How does a binder grip a surface made largely of β-strands, where backbone groups that need hydrogen-bond partners lie among both charged and hydrophobic side chains? Water displaced from polar groups must be replaced, while nonpolar patches ask for a close fit. Here the surface belongs to an ASCH domain-containing protein from unclassified Chloroflexota, and the binder is a nanobody. All structures and binding outcomes are predictions from a modelled interface, not measurements.

Target sequence: MAEAIVSPDGKLQITRHSIVYPTMGPKSVQGALKNLSTAPVSAEIVVEFYDEPGTPLGQSTGVFKDIAPGEIRLFDLWAERLPNMYEVESHKIISLRTIA

Starting nanobody: QVQLVESGGGVVQPGRSLRLSCAASGSISSINAMGWYRQAPGKQRELVASILIGGSLTNYADSVKGRFTISRDNSKNTMYLQMNSLKPEDTAVYYCYASTYIRIAEGKYEQYQYWGQGTQVTVSS

The two are predicted to dock like this:
Amino acid sequence: MAEAIVSPDGKLQITRHSIVYPTMGPKSVQGALKNLSTAPVSAEIVVEFYDEPGTPLGQSTGVFKDIAPGEIRLFDLWAERLPNMYEVESHKIISLRTIA
Amino acid sequence: QVQLVESGGGVVQPGRSLRLSCAASGSISSINAMGWYRQAPGKQRELVASILIGGSLTNYADSVKGRFTISRDNSKNTMYLQMNSLKPEDTAVYYCYASTYIRIAEGKYEQYQYWGQGTQVTVSS
């Protein structure tokens, strides 16, 4: 299980995230996003994908609107349209932030 | 577009069980997650349970953990919520939801949610 990530303003937490390997289709990062604050917030998550040696292959960005206080929102962000998407071997959450 | 139809609500005594169903139709290949919200009179809606379609990751509200179970049947495009050990506090309208992603820019996607009409669950003596 990957380490929890908290947004700079402390309002958002990714509590679980991992790369998944589907039988068909692109690899993806699945996880859980929690609103730690007392008001609805919207979120942006940026995932970066890497090949086996660790070379960056590209990024995928997800936008999640109106996450209620305490709500956990599940996400699935895939490596679609990356140049060498079949070479994806690892990922990193490179940004988690609140948005308007 | 996605259409969602809930069923299985009703009036039951505390301690009993109900099973809610949600059948999805329309552009169902685009669905990436499904789940249940509920809203009691005078309260904000709350997420009850959710499940990713492309995996087995699930999530539950603390108030229902150990009592409710979300599952789905891919062959029938149907999601279920098994609600055991029901309490008066579970009384609410339960809404099925499904989410998709809409591409808003290269490599950037926004999660969009569709909602059913809701089904009433009432737990009372």

Numbering is sequential along each chain and follows no antibody scheme. Initially, the nanobody's CDR3 pairs its backbone with target T61 and V63, while CDR2 lies across target L74. Each mutant is made from, and compared with, the parent, meaning the best nanobody so far.

The first mutant combines N59H and G107M. In CDR2, N59 rests against target I72 and L74; in CDR3, G107 bonds to the backbone of target T61. Predicted affinity is essentially unchanged, and the parent stays. H59 keeps only I72, while M107 retains the bond and reaches target Q59, S60, A79, R81 and L82. Gains and losses may cancel.

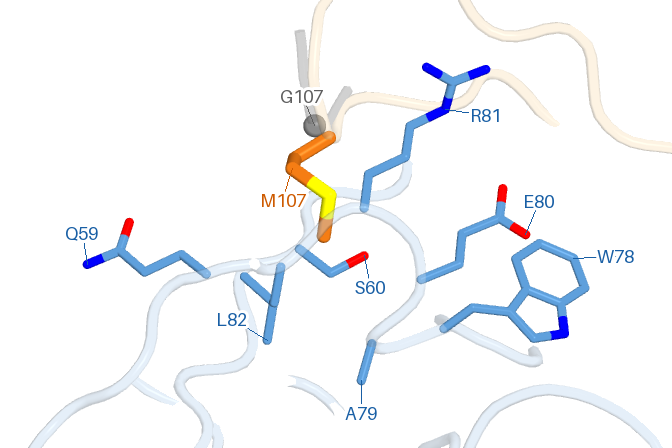
G107M near target Q59, S60, A79, R81 and L82, with the old side chain gray, the new one orange and target residues blue. In every panel, a dashed line is a polar contact in that particular model; only those that persist from model to model count as bonds in the text.

T58V alters a CDR2 residue whose backbone bonds to target R16, and R103K a CDR3 arginine close to the like charge of target R81. The modelled interaction holds steady, so neither is kept. Valine preserves the backbone bond, and lysine, still positive, finds no lasting partner.

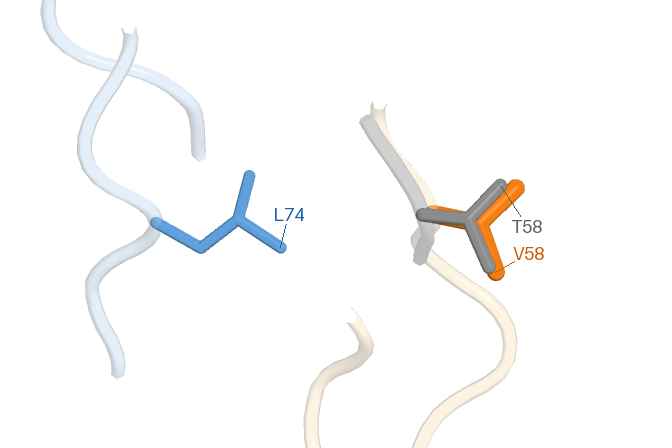
T58V beside target L74.

Next come G54R and Q111E. G54 in CDR2 only grazes target Q30. Q111 in CDR3 pairs with the backbone of target V63, lies against F64 and hydrogen-bonds to R73 and the L74 backbone. Predicted affinity rises, and this mutant becomes the parent. R54 reaches target P22 and W78, hydrogen-bonds to S28, Q30 and the P26 backbone, and forms a salt bridge with D76. E111 makes another with target R73. Charge complementarity plausibly helps, although neither mutation can be credited alone.

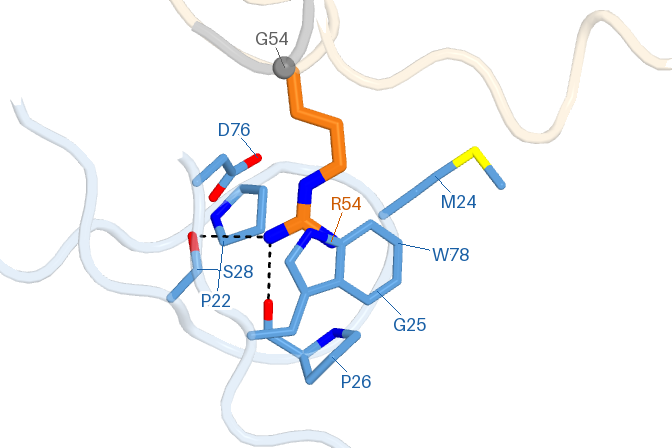
G54R among target P22, P26, S28, D76 and W78.

L52W enlarges a CDR2 leucine seated on target Q30, L74, F75 and D76, while R54S shortens the arginine that bridges to D76. The modelled interface deteriorates sharply. W52 adds target G31 and a bond to the F75 backbone, but S54 retains only its backbone bond to Q30, and binder L57 leaves target R16 and Q30. The bulky indole may disturb its neighbours, compounding the loss of the arginine's contacts.

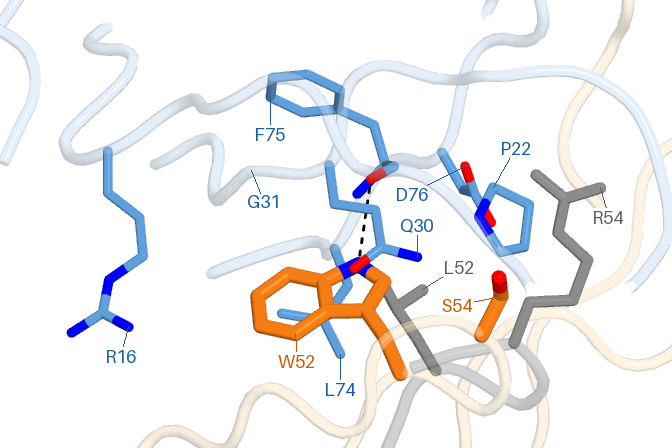
L52W and R54S with target R16, Q30, G31, L74, F75 and D76.

In N32S with Q113F, both original residues are peripheral: N32 in CDR1 brushes target D76, and Q113 in CDR3 brushes target R73. The modelled interaction gets stronger, and both mutations join the parent. S32 remains marginal, whereas F113 settles against R73. An aromatic ring suits arginine's flat, cationic head, making this the likelier source of the gain, though a contribution from S32 cannot be excluded.

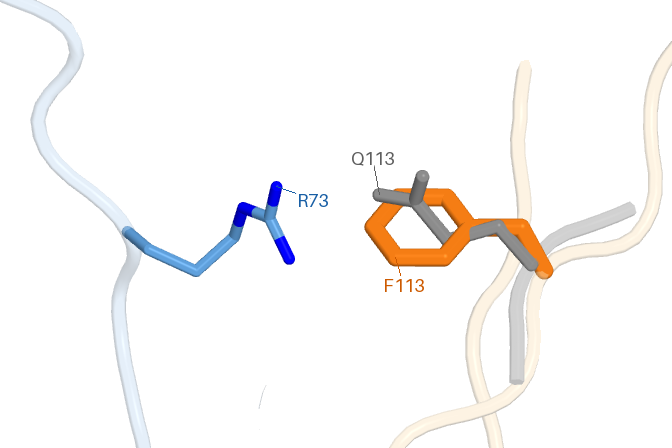
Q113F beside target R73.

E106P changes a CDR3 residue with no persistent target contact, and E111Q removes the charge paired with target R73. Predicted affinity stays level, and the parent is retained. P106 also stays clear of the target, while Q111 hydrogen-bonds to R73. A neutral polar partner appears able to stand in for the salt bridge.

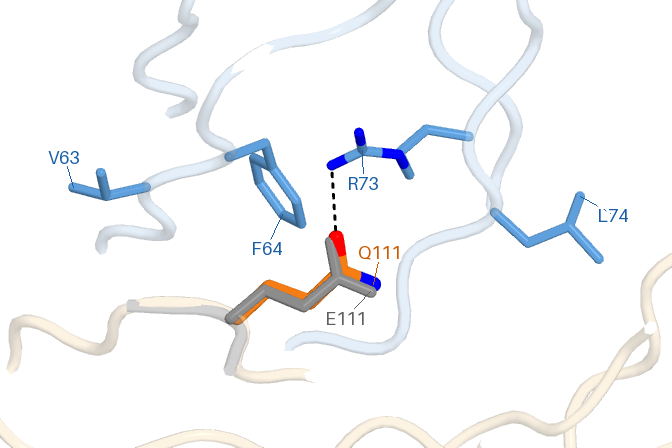
E111Q with target V63, F64, R73 and L74.

R54Q replaces the arginine spanning target P22, S28, D76 and W78. Its companion, Y101R, replaces a CDR3 tyrosine that lies on target F64, D76 and L77 and bonds to the D76 backbone. Predicted affinity falls. Q54 keeps just the backbone bond to target Q30, and R101 touches only W78. Giving up both holds around D76 probably accounts for the decline.

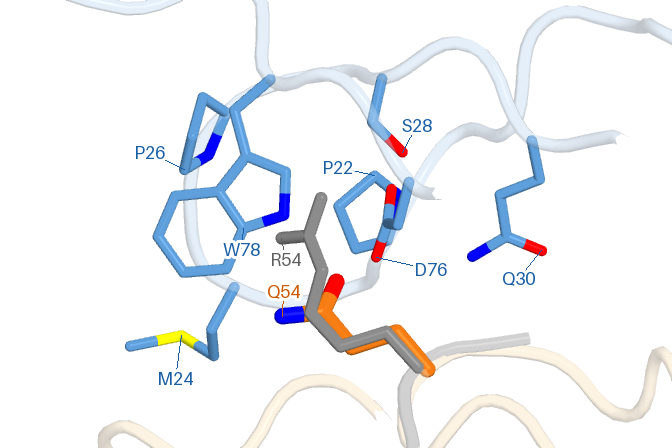
R54Q among target P22, S28, Q30, D76 and W78.

Another mutant pairs L52Y, at the leucine covering target L74 and F75, with Y101D, at the tyrosine against target F64, D76 and L77. The modelled interaction becomes much weaker. Y52 bonds to the backbones of target G31 and F75, but binder L57 loses G31 and L74, and D101 scarcely reaches the target. Crowding in CDR2, lost aromatic packing and a carboxylate near acidic D76 could all contribute.

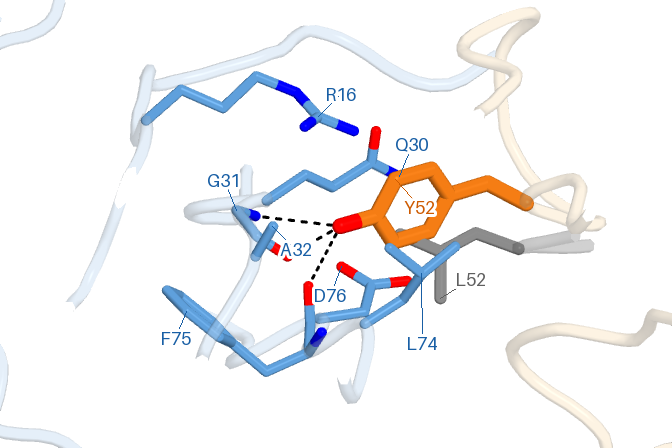
L52Y near target Q30, G31, L74, F75 and D76.

L57W and N59L modify the CDR2 patch around target L74, where L57 also meets target R16 and G31, and N59 meets I72. The modelled interface is about as good as before, and neither is adopted. Both replacements keep these contacts, and W57 adds target A32. However, binder L52 loses target F75 and D76, and binder T58 its bond to R16, perhaps offsetting the added hydrophobic surface.

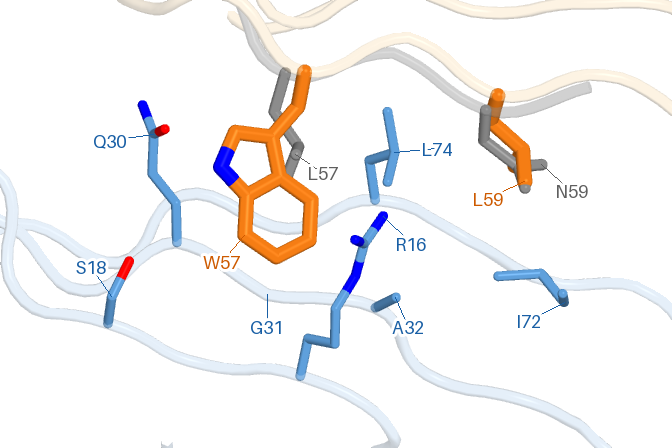
L57W and N59L against target R16, G31, A32, I72 and L74.

G107P stiffens CDR3 where glycine pairs with target T61, and E111A trims the glutamate facing target F64 and R73. The result is a fall in predicted affinity. Both positions keep their backbone bonds, and A111 still touches F64, but it cannot reach R73. Losing that polar partnership is a likely cause, although proline may impose its own strain.

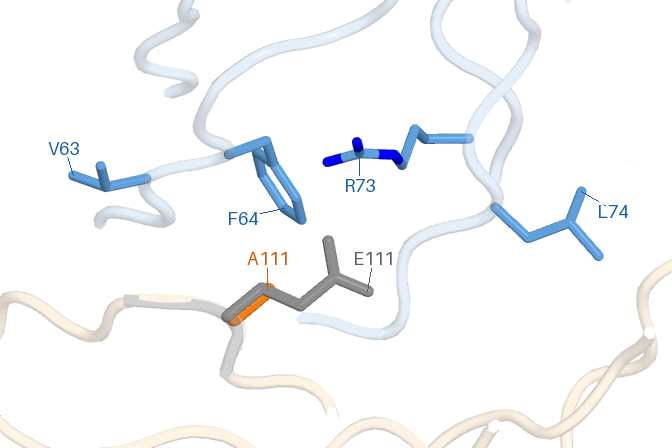
E111A with target V63, F64, R73 and L74.

K108Q neutralizes a CDR3 lysine that forms a salt bridge with target E44 and lies along T61 and V63; F113S removes the ring from target R73. The modelled interaction weakens. Q108 touches only T61, and S113 has no stable contact. Either the lost ion pair or the lost packing could be responsible, or both.

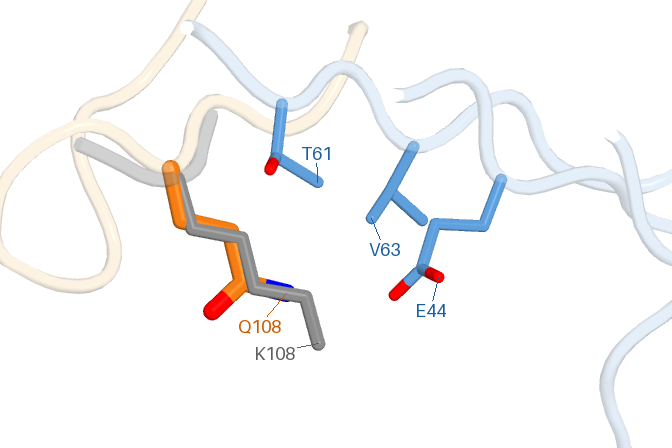
K108Q beside target E44, T61 and V63.

N59F puts a ring where asparagine meets target I72 and L74, while E111S shortens the acidic partner of target R73. Predicted affinity falls steeply. F59 touches the same residues, but S111 loses R73. Elsewhere, binder L52 leaves target D76, binder L57 leaves target L74, and framework R45 gains a salt bridge to target E71. The nanobody seems to sit differently, which may add to the cost of a short residue at 111.

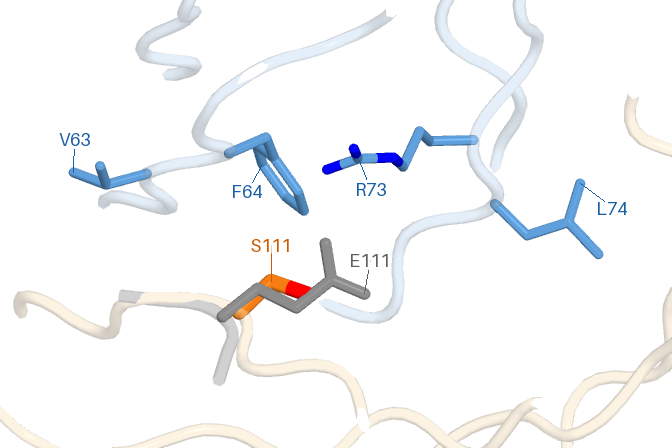
E111S near target V63, F64, R73 and L74.

R54Y exchanges the arginine bridging to target D76 for an aromatic residue, and T58E alters the threonine whose backbone bonds to target R16. Predicted affinity hardly moves, leaving the parent in place. Y54 keeps target W78 and the backbone bond to Q30, while E58 loses R16 and merely skims L74. The contacts do not explain why these losses cost so little.

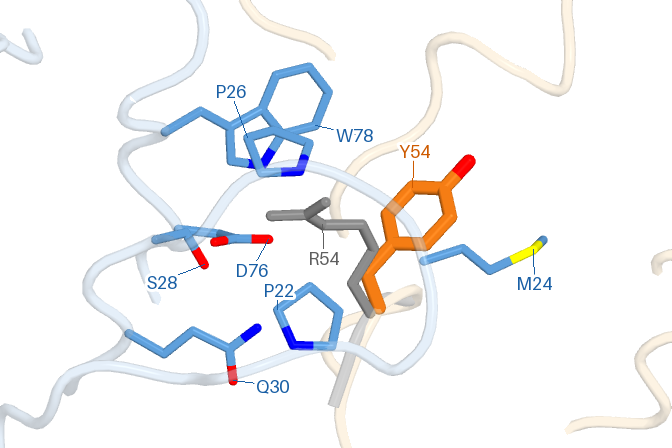
R54Y among target P22, S28, Q30, D76 and W78.

T58I and Y109D involve residues that engage through their backbones, T58 with target R16 and Y109, in CDR3, with target T61 and V63. The modelled interaction is comparable, and the parent stands. All these bonds survive, suggesting that main-chain placement matters more here than side-chain identity.

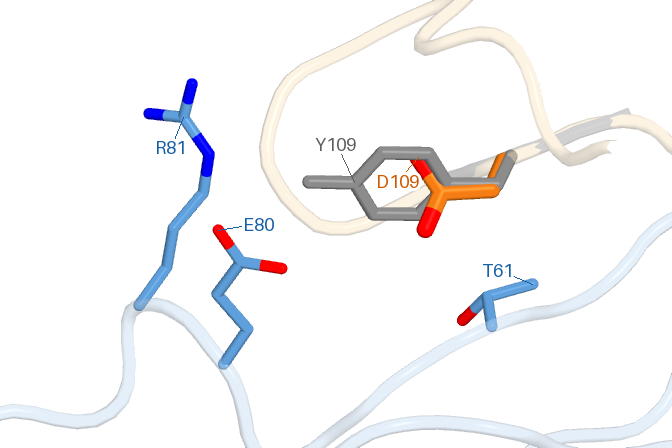
Y109D with target T61, E80 and R81.

Y101R returns alongside E111Q, replacing the tyrosine on target F64, D76 and L77 and the glutamate paired with target R73. There is little change in predicted affinity, and neither is carried forward. R101 moves onto target W78 and forms a salt bridge with E80, while Q111 hydrogen-bonds to R73. The new bridge, absent when Y101R accompanies R54Q, may compensate for the missing tyrosine.

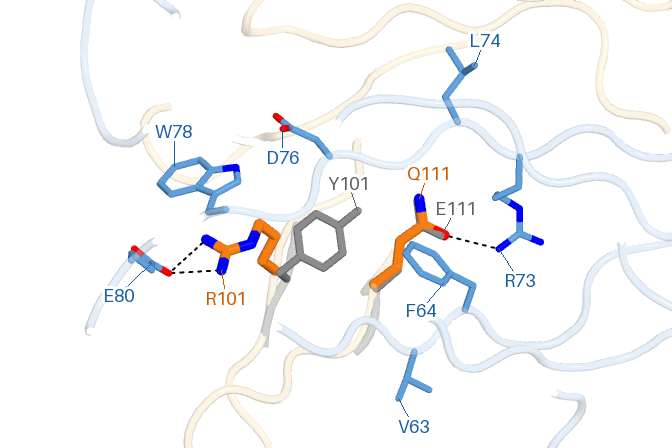
E111Q and Y101R near target F64, R73, D76, W78 and E80.

R54N shortens the arginine that reaches target P22, D76 and W78, and Y109T changes a backbone partner of target T61 and V63. The modelled interface holds its ground without displacing the parent. T109 preserves the pairing, whereas N54 keeps only its backbone bond to target Q30. The arginine's extensive network thus appears dispensable in this setting.

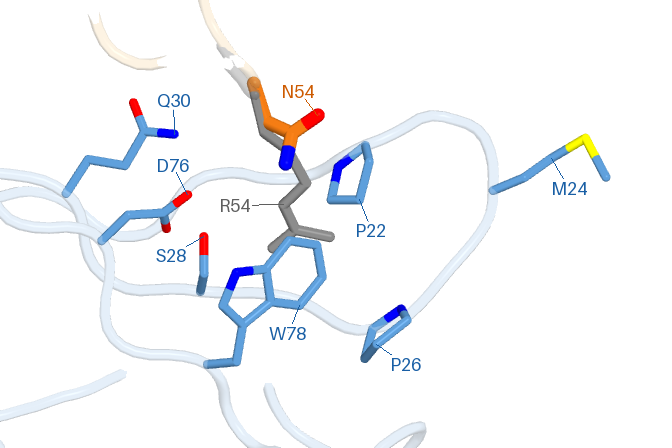
R54N beside target P22, S28, Q30, D76 and W78.

I51V trims a CDR2 residue at the fringe of target L74, and R54M removes the charge facing target D76. Predicted affinity is again much the same, and the parent remains. V51 stays marginal, and M54 retains only the backbone bond to target Q30. Such tolerance suggests that the large loss with L52W and R54S owes more to the tryptophan, though no mutant isolates it.

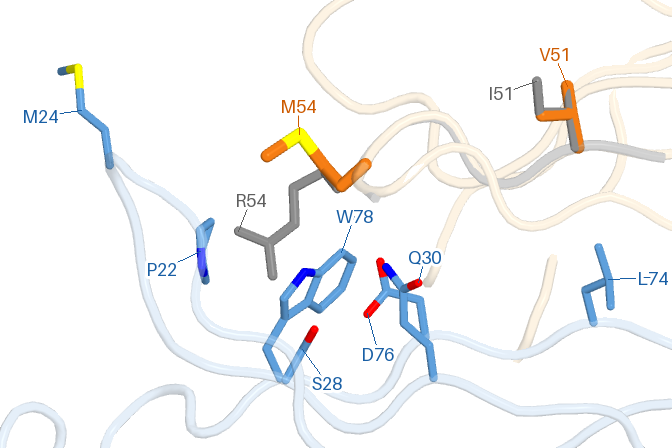
R54M and I51V with target P22, Q30, L74, D76 and W78.

The best design overall carries N32S, G54R, Q111E and Q113F. Its interface is modelled with confidence, and its predicted affinity is far above that of the starting nanobody.

Final sequence: QVQLVESGGGVVQPGRSLRLSCAASGSISSISAMGWYRQAPGKQRELVASILIRGSLTNYADSVKGRFTISRDNSKNTMYLQMNSLKPEDTAVYYCYASTYIRIAEGKYEEYFYWGQGTQVTVSS

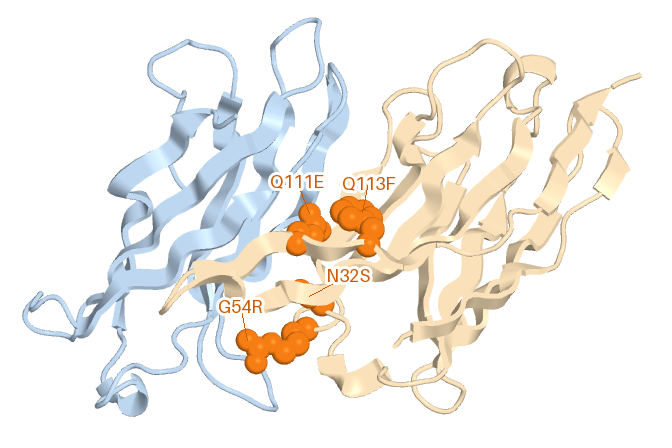
The final complex, with the target pale blue, the binder pale orange and side chains that differ from the start as orange spheres.

Against this target, the predictions favor a CDR3 whose backbone at 107, 109 and 111 pairs with target T61 and V63. Target R73 is best met by glutamate or glutamine at binder 111 and, probably, an aromatic ring at 113. Lysine at 108 complements target E44, tyrosine at 101 covers target F64 and L77, and leucine at 52 fits over target L74 and F75. Arginine at 54 suits target D76, although tyrosine, asparagine and methionine are tolerated, and binder positions 58 and 109 accept varied side chains. With the caution that every mutation comes paired with another, the predictions argue against large aromatics at 52, aspartate at 101, short side chains at 111, and stripping contacts from 54 and 101, or from 108 and 113, together.